# Reading an antibody interface with FluMu gp41

The target is gp41, a protein of the Mu-like prophage FluMu. The site in question combines strands rich in charged and polar side chains with a more hydrophobic patch of helices and loops.

Target sequence: MKITLAKPVTYKEQEYKELDIDLDGLNGIDLMKANAAQRGNPDNVVPALSMGYQAQVAAFAANVPIEVIHQLCAPDFVKVTIEVQNFLLGRD

Starting antibody Fv: VH: QVQLVQSGAEVKKPGASVKVSCKASGYDFEYYTMHWVRQAPGQGLEWMGRINWYYGITKYAPRLQDRVTMTRDTSTSTVYMELSSLRSEDTAVYYCARVERSSGSKVFYWGQGTTVTVSS VL: DVVMTQSPLSLPVTLGQPASISCKSSQSLQTEQGKNYLNWFQQRPGQSPRRLIYEASNRFSGVPDRFSGSGSGTDFTLKISRVEAEDVGVYYCMQSYTSRWTFGQGTRLEIK

Structure prediction before any mutation:
């Protein structure tokens, strides 16, 4: 999914105006690594429903630091995390 | 300006493996994706796969996925493509190609190409 | 996979005359915001591919004004307003909409 951000993000002097979120490029090891990166997150009870896990998966799929996903404006963040959730749950 | 320098030409026998390197010179930008594309003599361009720099996540063309491996060495700004179980049809020029920024932005850099010849 | 189809595959042109190359994709390359992820490359004999056009219509720095790109969605065109001897080579369209790049078959431009 290619998404133009409603508000650009600047992180470490790099400006992000869009994200290319390639979820089909991830495998089970990538998802397990994303889950390991969420170790200690109390919100990560059911990873597929956790926004922290969804953000980490999005960062992997988009090839950006997770801080970029965390700094998205609310509408952009919701759009990204819903896309990840649908992917993880096998929804269209 | 970014320059991609690939390793030298190789001659291999069927069944062997080849490992081609691609090094970025000038400066290093950790948010790139490196693609590999090959071109058999007199033919068009065939996409082989790509590796994301930041996390090292790979995606391969389905017809090559059982024989191709892409890796990167962050300390040397170098990407490697290894093709195993070589066949005569693998004779080609192999190119690395880089897009700045994850979104496929406006700057494409191509390596100079590496000729791999597979003959008995 | 997104199939990219170029026409013509061979394009003999008289020096100084215009040339036009068509590229069609099996699915739309256009985002919700209207960007078209279609690229054009030139490959001169014995050389690696050289970038020409990104996002369907934008010239890369150093590309002469005689090259122009147009189109959207599934139909794209590369035009050369006045063909010069240095323009001989193979022209490829490539979609970067998906992470798996796919290329047109190439159009060989030759001087008559």

Binder residues carry the label HC (heavy chain) or LC (light chain), and unlabelled residues belong to the target. Numbering is sequential along each chain. All structures and effects on binding described here come from computation, not measurement. Each candidate is compared with the parent, the best design so far.

## HC Tyr55 to Val

Can a small hydrophobic residue replace this CDR-H2 aromatic?

Prediction: The modelled interface deteriorates sharply. The tyrosine lies against target Ala59, Phe60, Asn63 and Val64 and hydrogen-bonds to the Val64 backbone. The valine candidate cannot be placed reliably, but it probably lacks the reach to cover this patch.

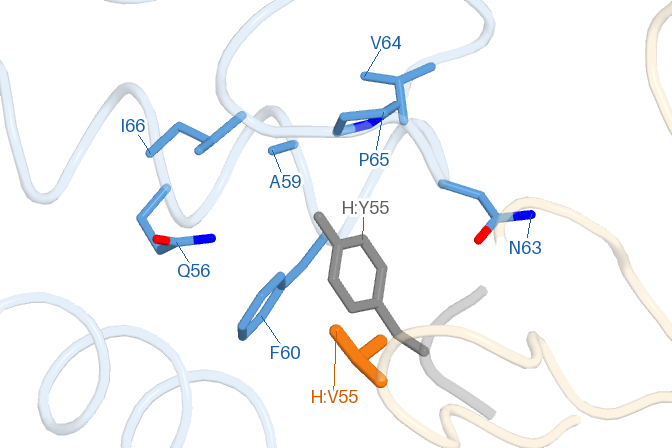
HC Tyr55 (gray) to Val (orange), with target residues including Ala59, Phe60 and Val64 in blue. Each close-up shows one of several predicted models, with close polar atoms joined by dashes; the description keeps to bonds found in a majority of the models.

## HC Asn52 to Trp

What does a bulky ring do nearby in CDR-H2?

Prediction: This candidate scores below the parent. Asparagine rests against target Asn63. Tryptophan may be too large for the space, though its uncertain placement leaves that unconfirmed.

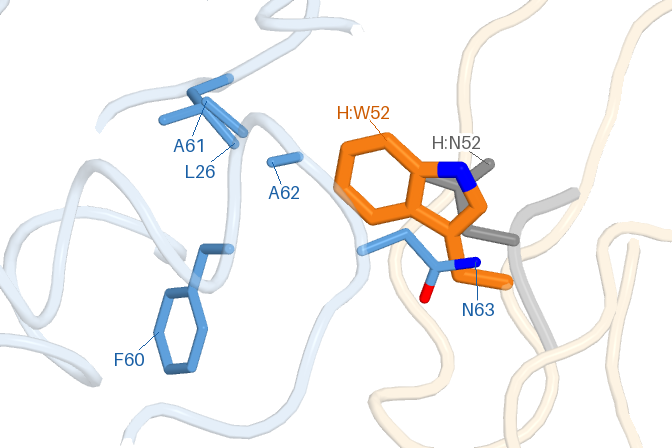
HC Asn52 to Trp, near target Phe60 and Asn63.

## LC Ser96 to Asp

How does a negative charge fare in CDR-L3?

Prediction: The modelled interface improves, and the substitution is carried forward. Both residues make a backbone hydrogen bond to target Lys2. Aspartate may complement that lysine's charge, although no salt bridge appears.

Elsewhere, HC Phe29 gains contact with Gln14, HC Tyr31 with Val64 and HC Arg101 with Tyr16, while HC Tyr54 leaves Pro65 and LC Thr31 leaves Lys2. The benefit could therefore be indirect.

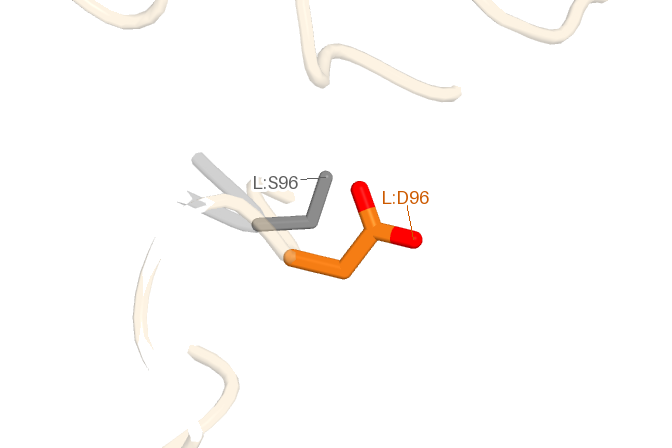
LC Ser96 to Asp, with no target residue near enough to draw.

## HC Phe29 to Tyr

Does adding a hydroxyl to this CDR-H1 ring matter?

Prediction: Tyrosine scores above the parent and is kept. The ring still meets target Gln14, and a hydrogen bond to Tyr16 appears, a plausible contribution from the new hydroxyl.

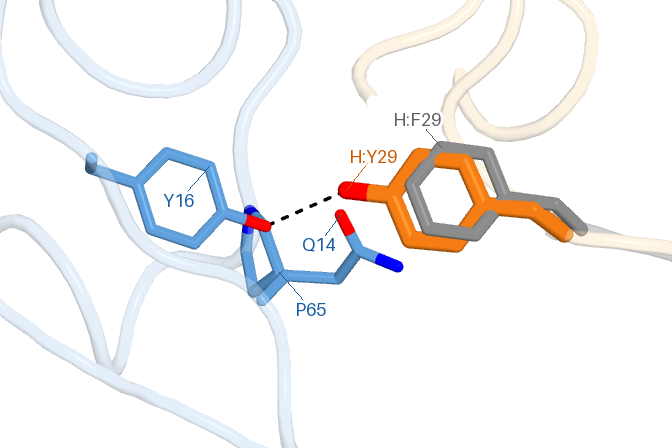
HC Phe29 to Tyr, beside target Gln14 and Tyr16.

## HC Tyr29 to Leu

Will an aliphatic side chain serve in the same spot?

Prediction: The candidate falls far below the parent. Tyrosine's contacts with target Gln14 and Tyr16 disappear, and leucine finds no lasting partner. A branched, nonpolar group may fit these polar neighbours poorly.

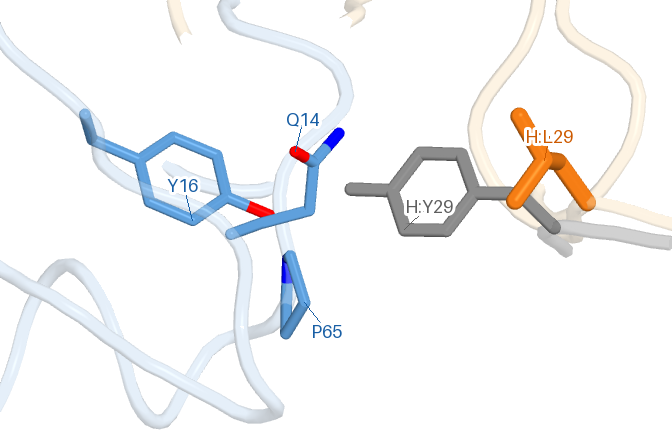
HC Tyr29 to Leu, with target Gln14, Tyr16 and Pro65.

## HC Ile57 to Leu

What follows from moving a branch point in CDR-H2?

Prediction: The modelled interface deteriorates. Isoleucine touches target Leu26, Asp30 and Phe60, whereas leucine misses Leu26. Since the two are isomers, shape is the likely cause.

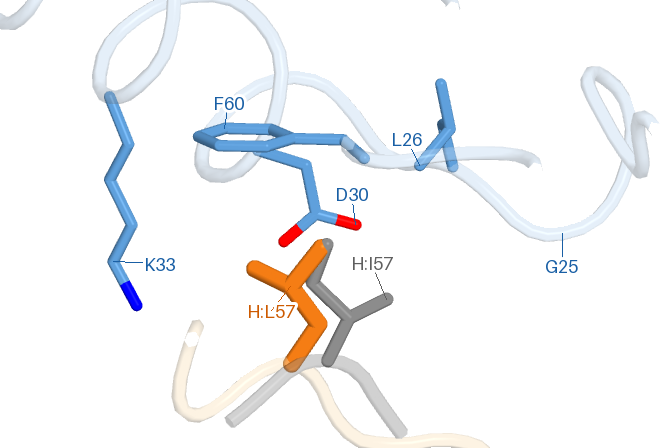
HC Ile57 to Leu, facing target Leu26, Asp30 and Phe60.

## HC Tyr31 to Leu

Can leucine stand in for this other CDR-H1 tyrosine?

Prediction: It scores far below the parent. Leucine keeps contact with target Pro65 but loses Val64 and the backbone hydrogen bond to Asn63. HC Tyr29 also switches its hydrogen bond from Tyr16 to Gln14, while HC Tyr54 and HC Tyr55 gain packing against Pro65 and Val64, respectively. The original ring may help seat the whole loop.

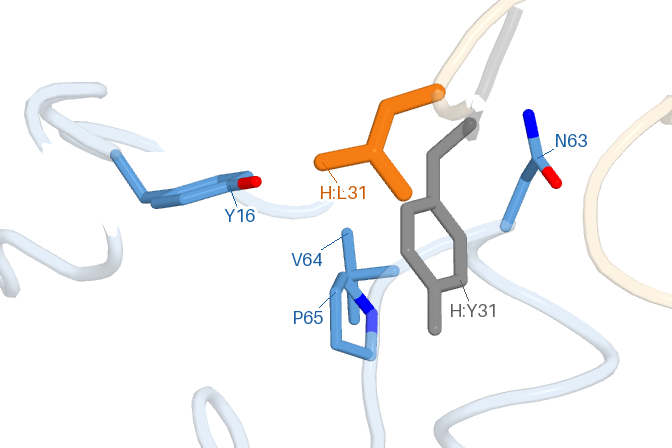
HC Tyr31 to Leu, alongside target Asn63, Val64 and Pro65.

## HC Arg101 to Lys

Are two positive residues interchangeable in CDR-H3?

Prediction: With lysine, the modelled interface deteriorates. Arginine lies against target Tyr16. Lysine instead forms a salt bridge with Asp20 but approaches the like-charged Lys2.

HC Ser103 gains a backbone-to-backbone hydrogen bond with Glu15, and LC Glu55 ends up near the similarly negative Glu18. Repulsion and lost packing plausibly outweigh the new bonds.

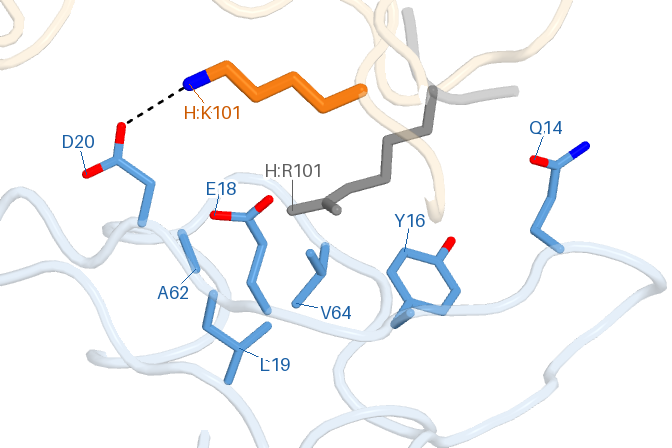
HC Arg101 to Lys, among target Tyr16, Glu18 and Asp20.

## LC Tyr37 to Asp

What happens when this CDR-L1 aromatic becomes an acid?

Prediction: A large deterioration follows in the modelled interface. Tyrosine both leans on target Lys2 and hydrogen-bonds to Glu18, while aspartate offers only a salt bridge to Lys2. That charge pair apparently cannot replace the ring and hydroxyl, perhaps partly because Glu18 is also negative.

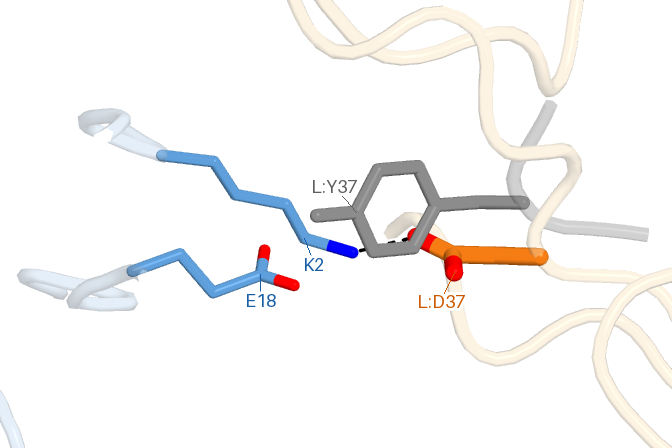
LC Tyr37 to Asp, with target Lys2 and Glu18.

## HC Tyr29 to His

How does a smaller, polar ring compare with tyrosine?

Prediction: The two score about level, and tyrosine stays. Histidine holds no persistent contact with target Gln14 or Tyr16. Neither does leucine, which fares far worse, so contacts alone do not explain this result, and the Tyr16 hydrogen bond seems dispensable.

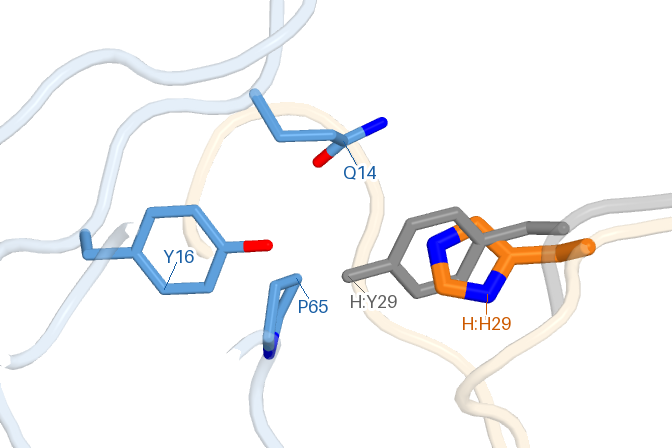
HC Tyr29 to His, near target Gln14 and Tyr16.

## HC Tyr29 to Lys

What about a flexible, charged chain here?

Prediction: Lysine scores below the parent. It only grazes target Gln14 and loses the bond to Tyr16, although LC Thr31 regains contact with Lys2. Taken together, the variants suggest a preference for a ring with a polar group.

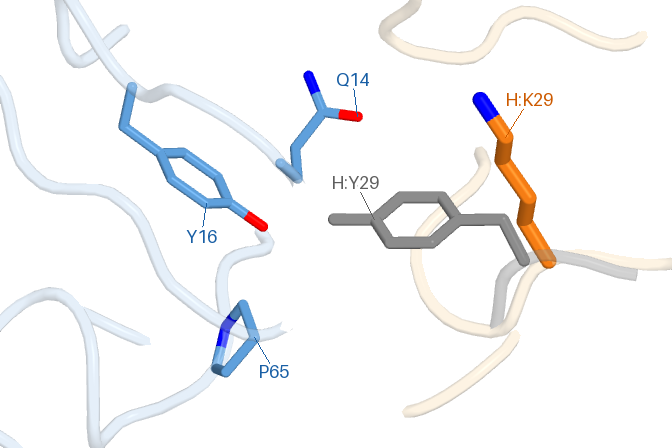
HC Tyr29 to Lys, beside target Gln14 and Tyr16.

## HC Asn52 to Thr

Does a compact, branched residue suit this CDR-H2 position?

Prediction: The modelled interface improves, making this candidate the new parent. Threonine sits against target Asn63 just as asparagine does, so the contacts offer no clear reason. A preference for a compact shape would fit both this result and the tryptophan one.

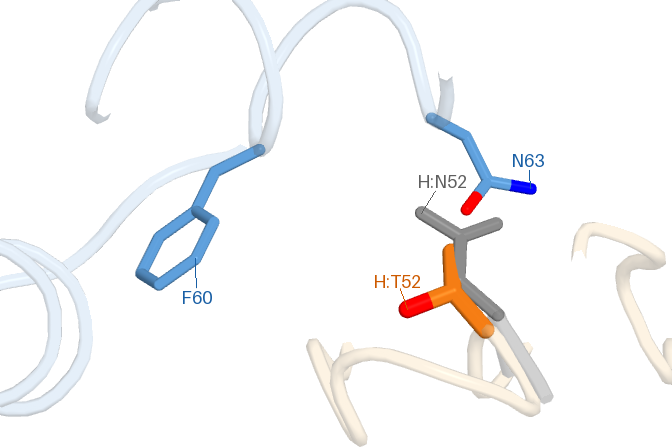
HC Asn52 to Thr, next to target Phe60 and Asn63.

## HC Tyr55 to Trp

What does a larger aromatic do on the hydrophobic patch?

Prediction: The modelled interface holds about steady, and the parent is retained. Tryptophan keeps packing against target Ala59 and Phe60, adding Gln56 in place of Asn63 and Val64. Its hydrogen bonds reach the backbone of Ala59 and Val64, where the parent's tyrosine reaches Val64 and Ile66. Unlike valine, both offer a broad ring and a hydrogen-bond donor, which may be what matters.

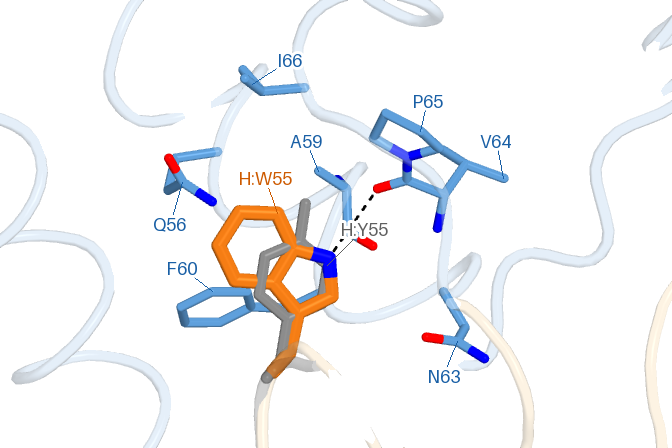
HC Tyr55 to Trp, with target Gln56, Ala59, Phe60 and Val64.

## HC Lys59 to Asn

What is the effect of removing this CDR-H2 charge?

Prediction: The candidate roughly ties with the parent, so lysine remains. Asparagine gives up the salt bridge to target Asp22, stays against Gly25 and hydrogen-bonds to that glycine's backbone. The exchange may balance out, especially as HC Arg50 also pairs with Asp22.

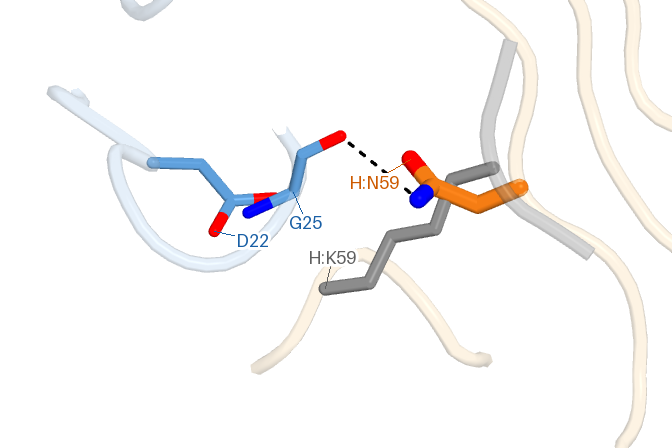
HC Lys59 to Asn, near target Asp22 and Gly25.

## HC Ser103 to Gln

Does a longer polar side chain in CDR-H3 make a difference?

Prediction: The modelled interface is essentially unchanged, and serine is kept. Either residue merely brushes target Gln14, suggesting a peripheral position.

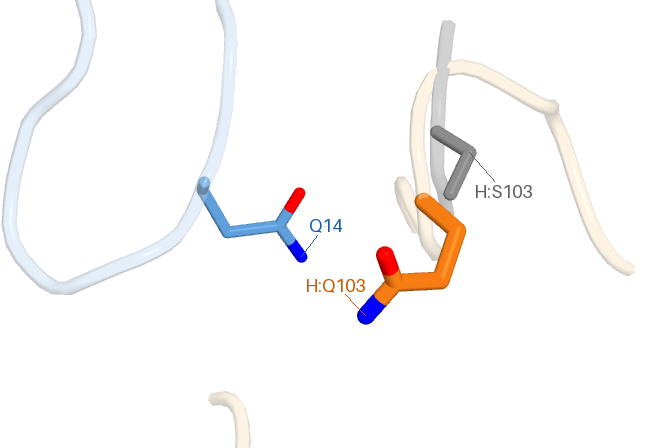
HC Ser103 to Gln, beside target Gln14.

## The resulting design

The best design combines LC Ser96 to Asp, HC Phe29 to Tyr and HC Asn52 to Thr. It scores far above the start, and its interface is predicted with confidence.

Final sequence: VH: QVQLVQSGAEVKKPGASVKVSCKASGYDYEYYTMHWVRQAPGQGLEWMGRITWYYGITKYAPRLQDRVTMTRDTSTSTVYMELSSLRSEDTAVYYCARVERSSGSKVFYWGQGTTVTVSS VL: DVVMTQSPLSLPVTLGQPASISCKSSQSLQTEQGKNYLNWFQQRPGQSPRRLIYEASNRFSGVPDRFSGSGSGTDFTLKISRVEAEDVGVYYCMQDYTSRWTFGQGTRLEIK

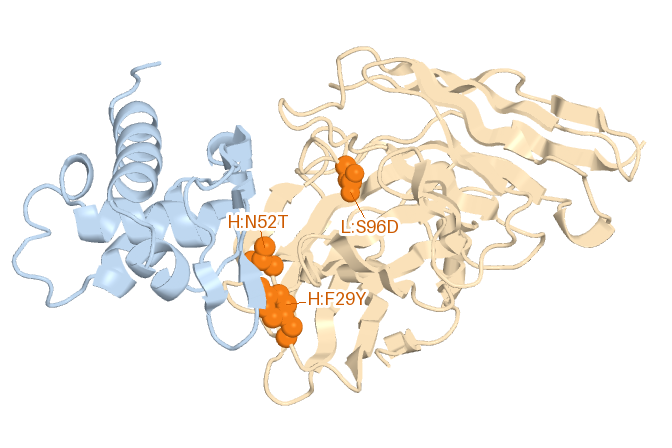
The final complex, with the target pale blue, the binder pale orange and side chains that differ from the start as orange spheres.

## What gp41 wants from a binder

Around target Ala59 through Ile66, the predictions favor broad aromatic coverage: tyrosine or tryptophan at HC position 55, and HC Tyr31. Beside them, they prefer compact HC Thr52 and the branching of HC Ile57.

Along the strands, they favor a polar ring at HC position 29, HC Arg101 against Gln14 and Tyr16, and LC Tyr37 spanning Lys2 and Glu18. LC Asp96 is preferred to serine, though it shows no direct contact in the final model. Salt bridges from HC Arg50 to Asp22 and LC Lys35 to Glu18 persist but are untested, while HC positions 59 and 103 tolerate the polar alternatives tried.

The predictions argue against replacing the key tyrosines with aliphatic residues, putting a bulky ring at HC position 52, or trading established packing for a salt bridge where the target carries both charges close together.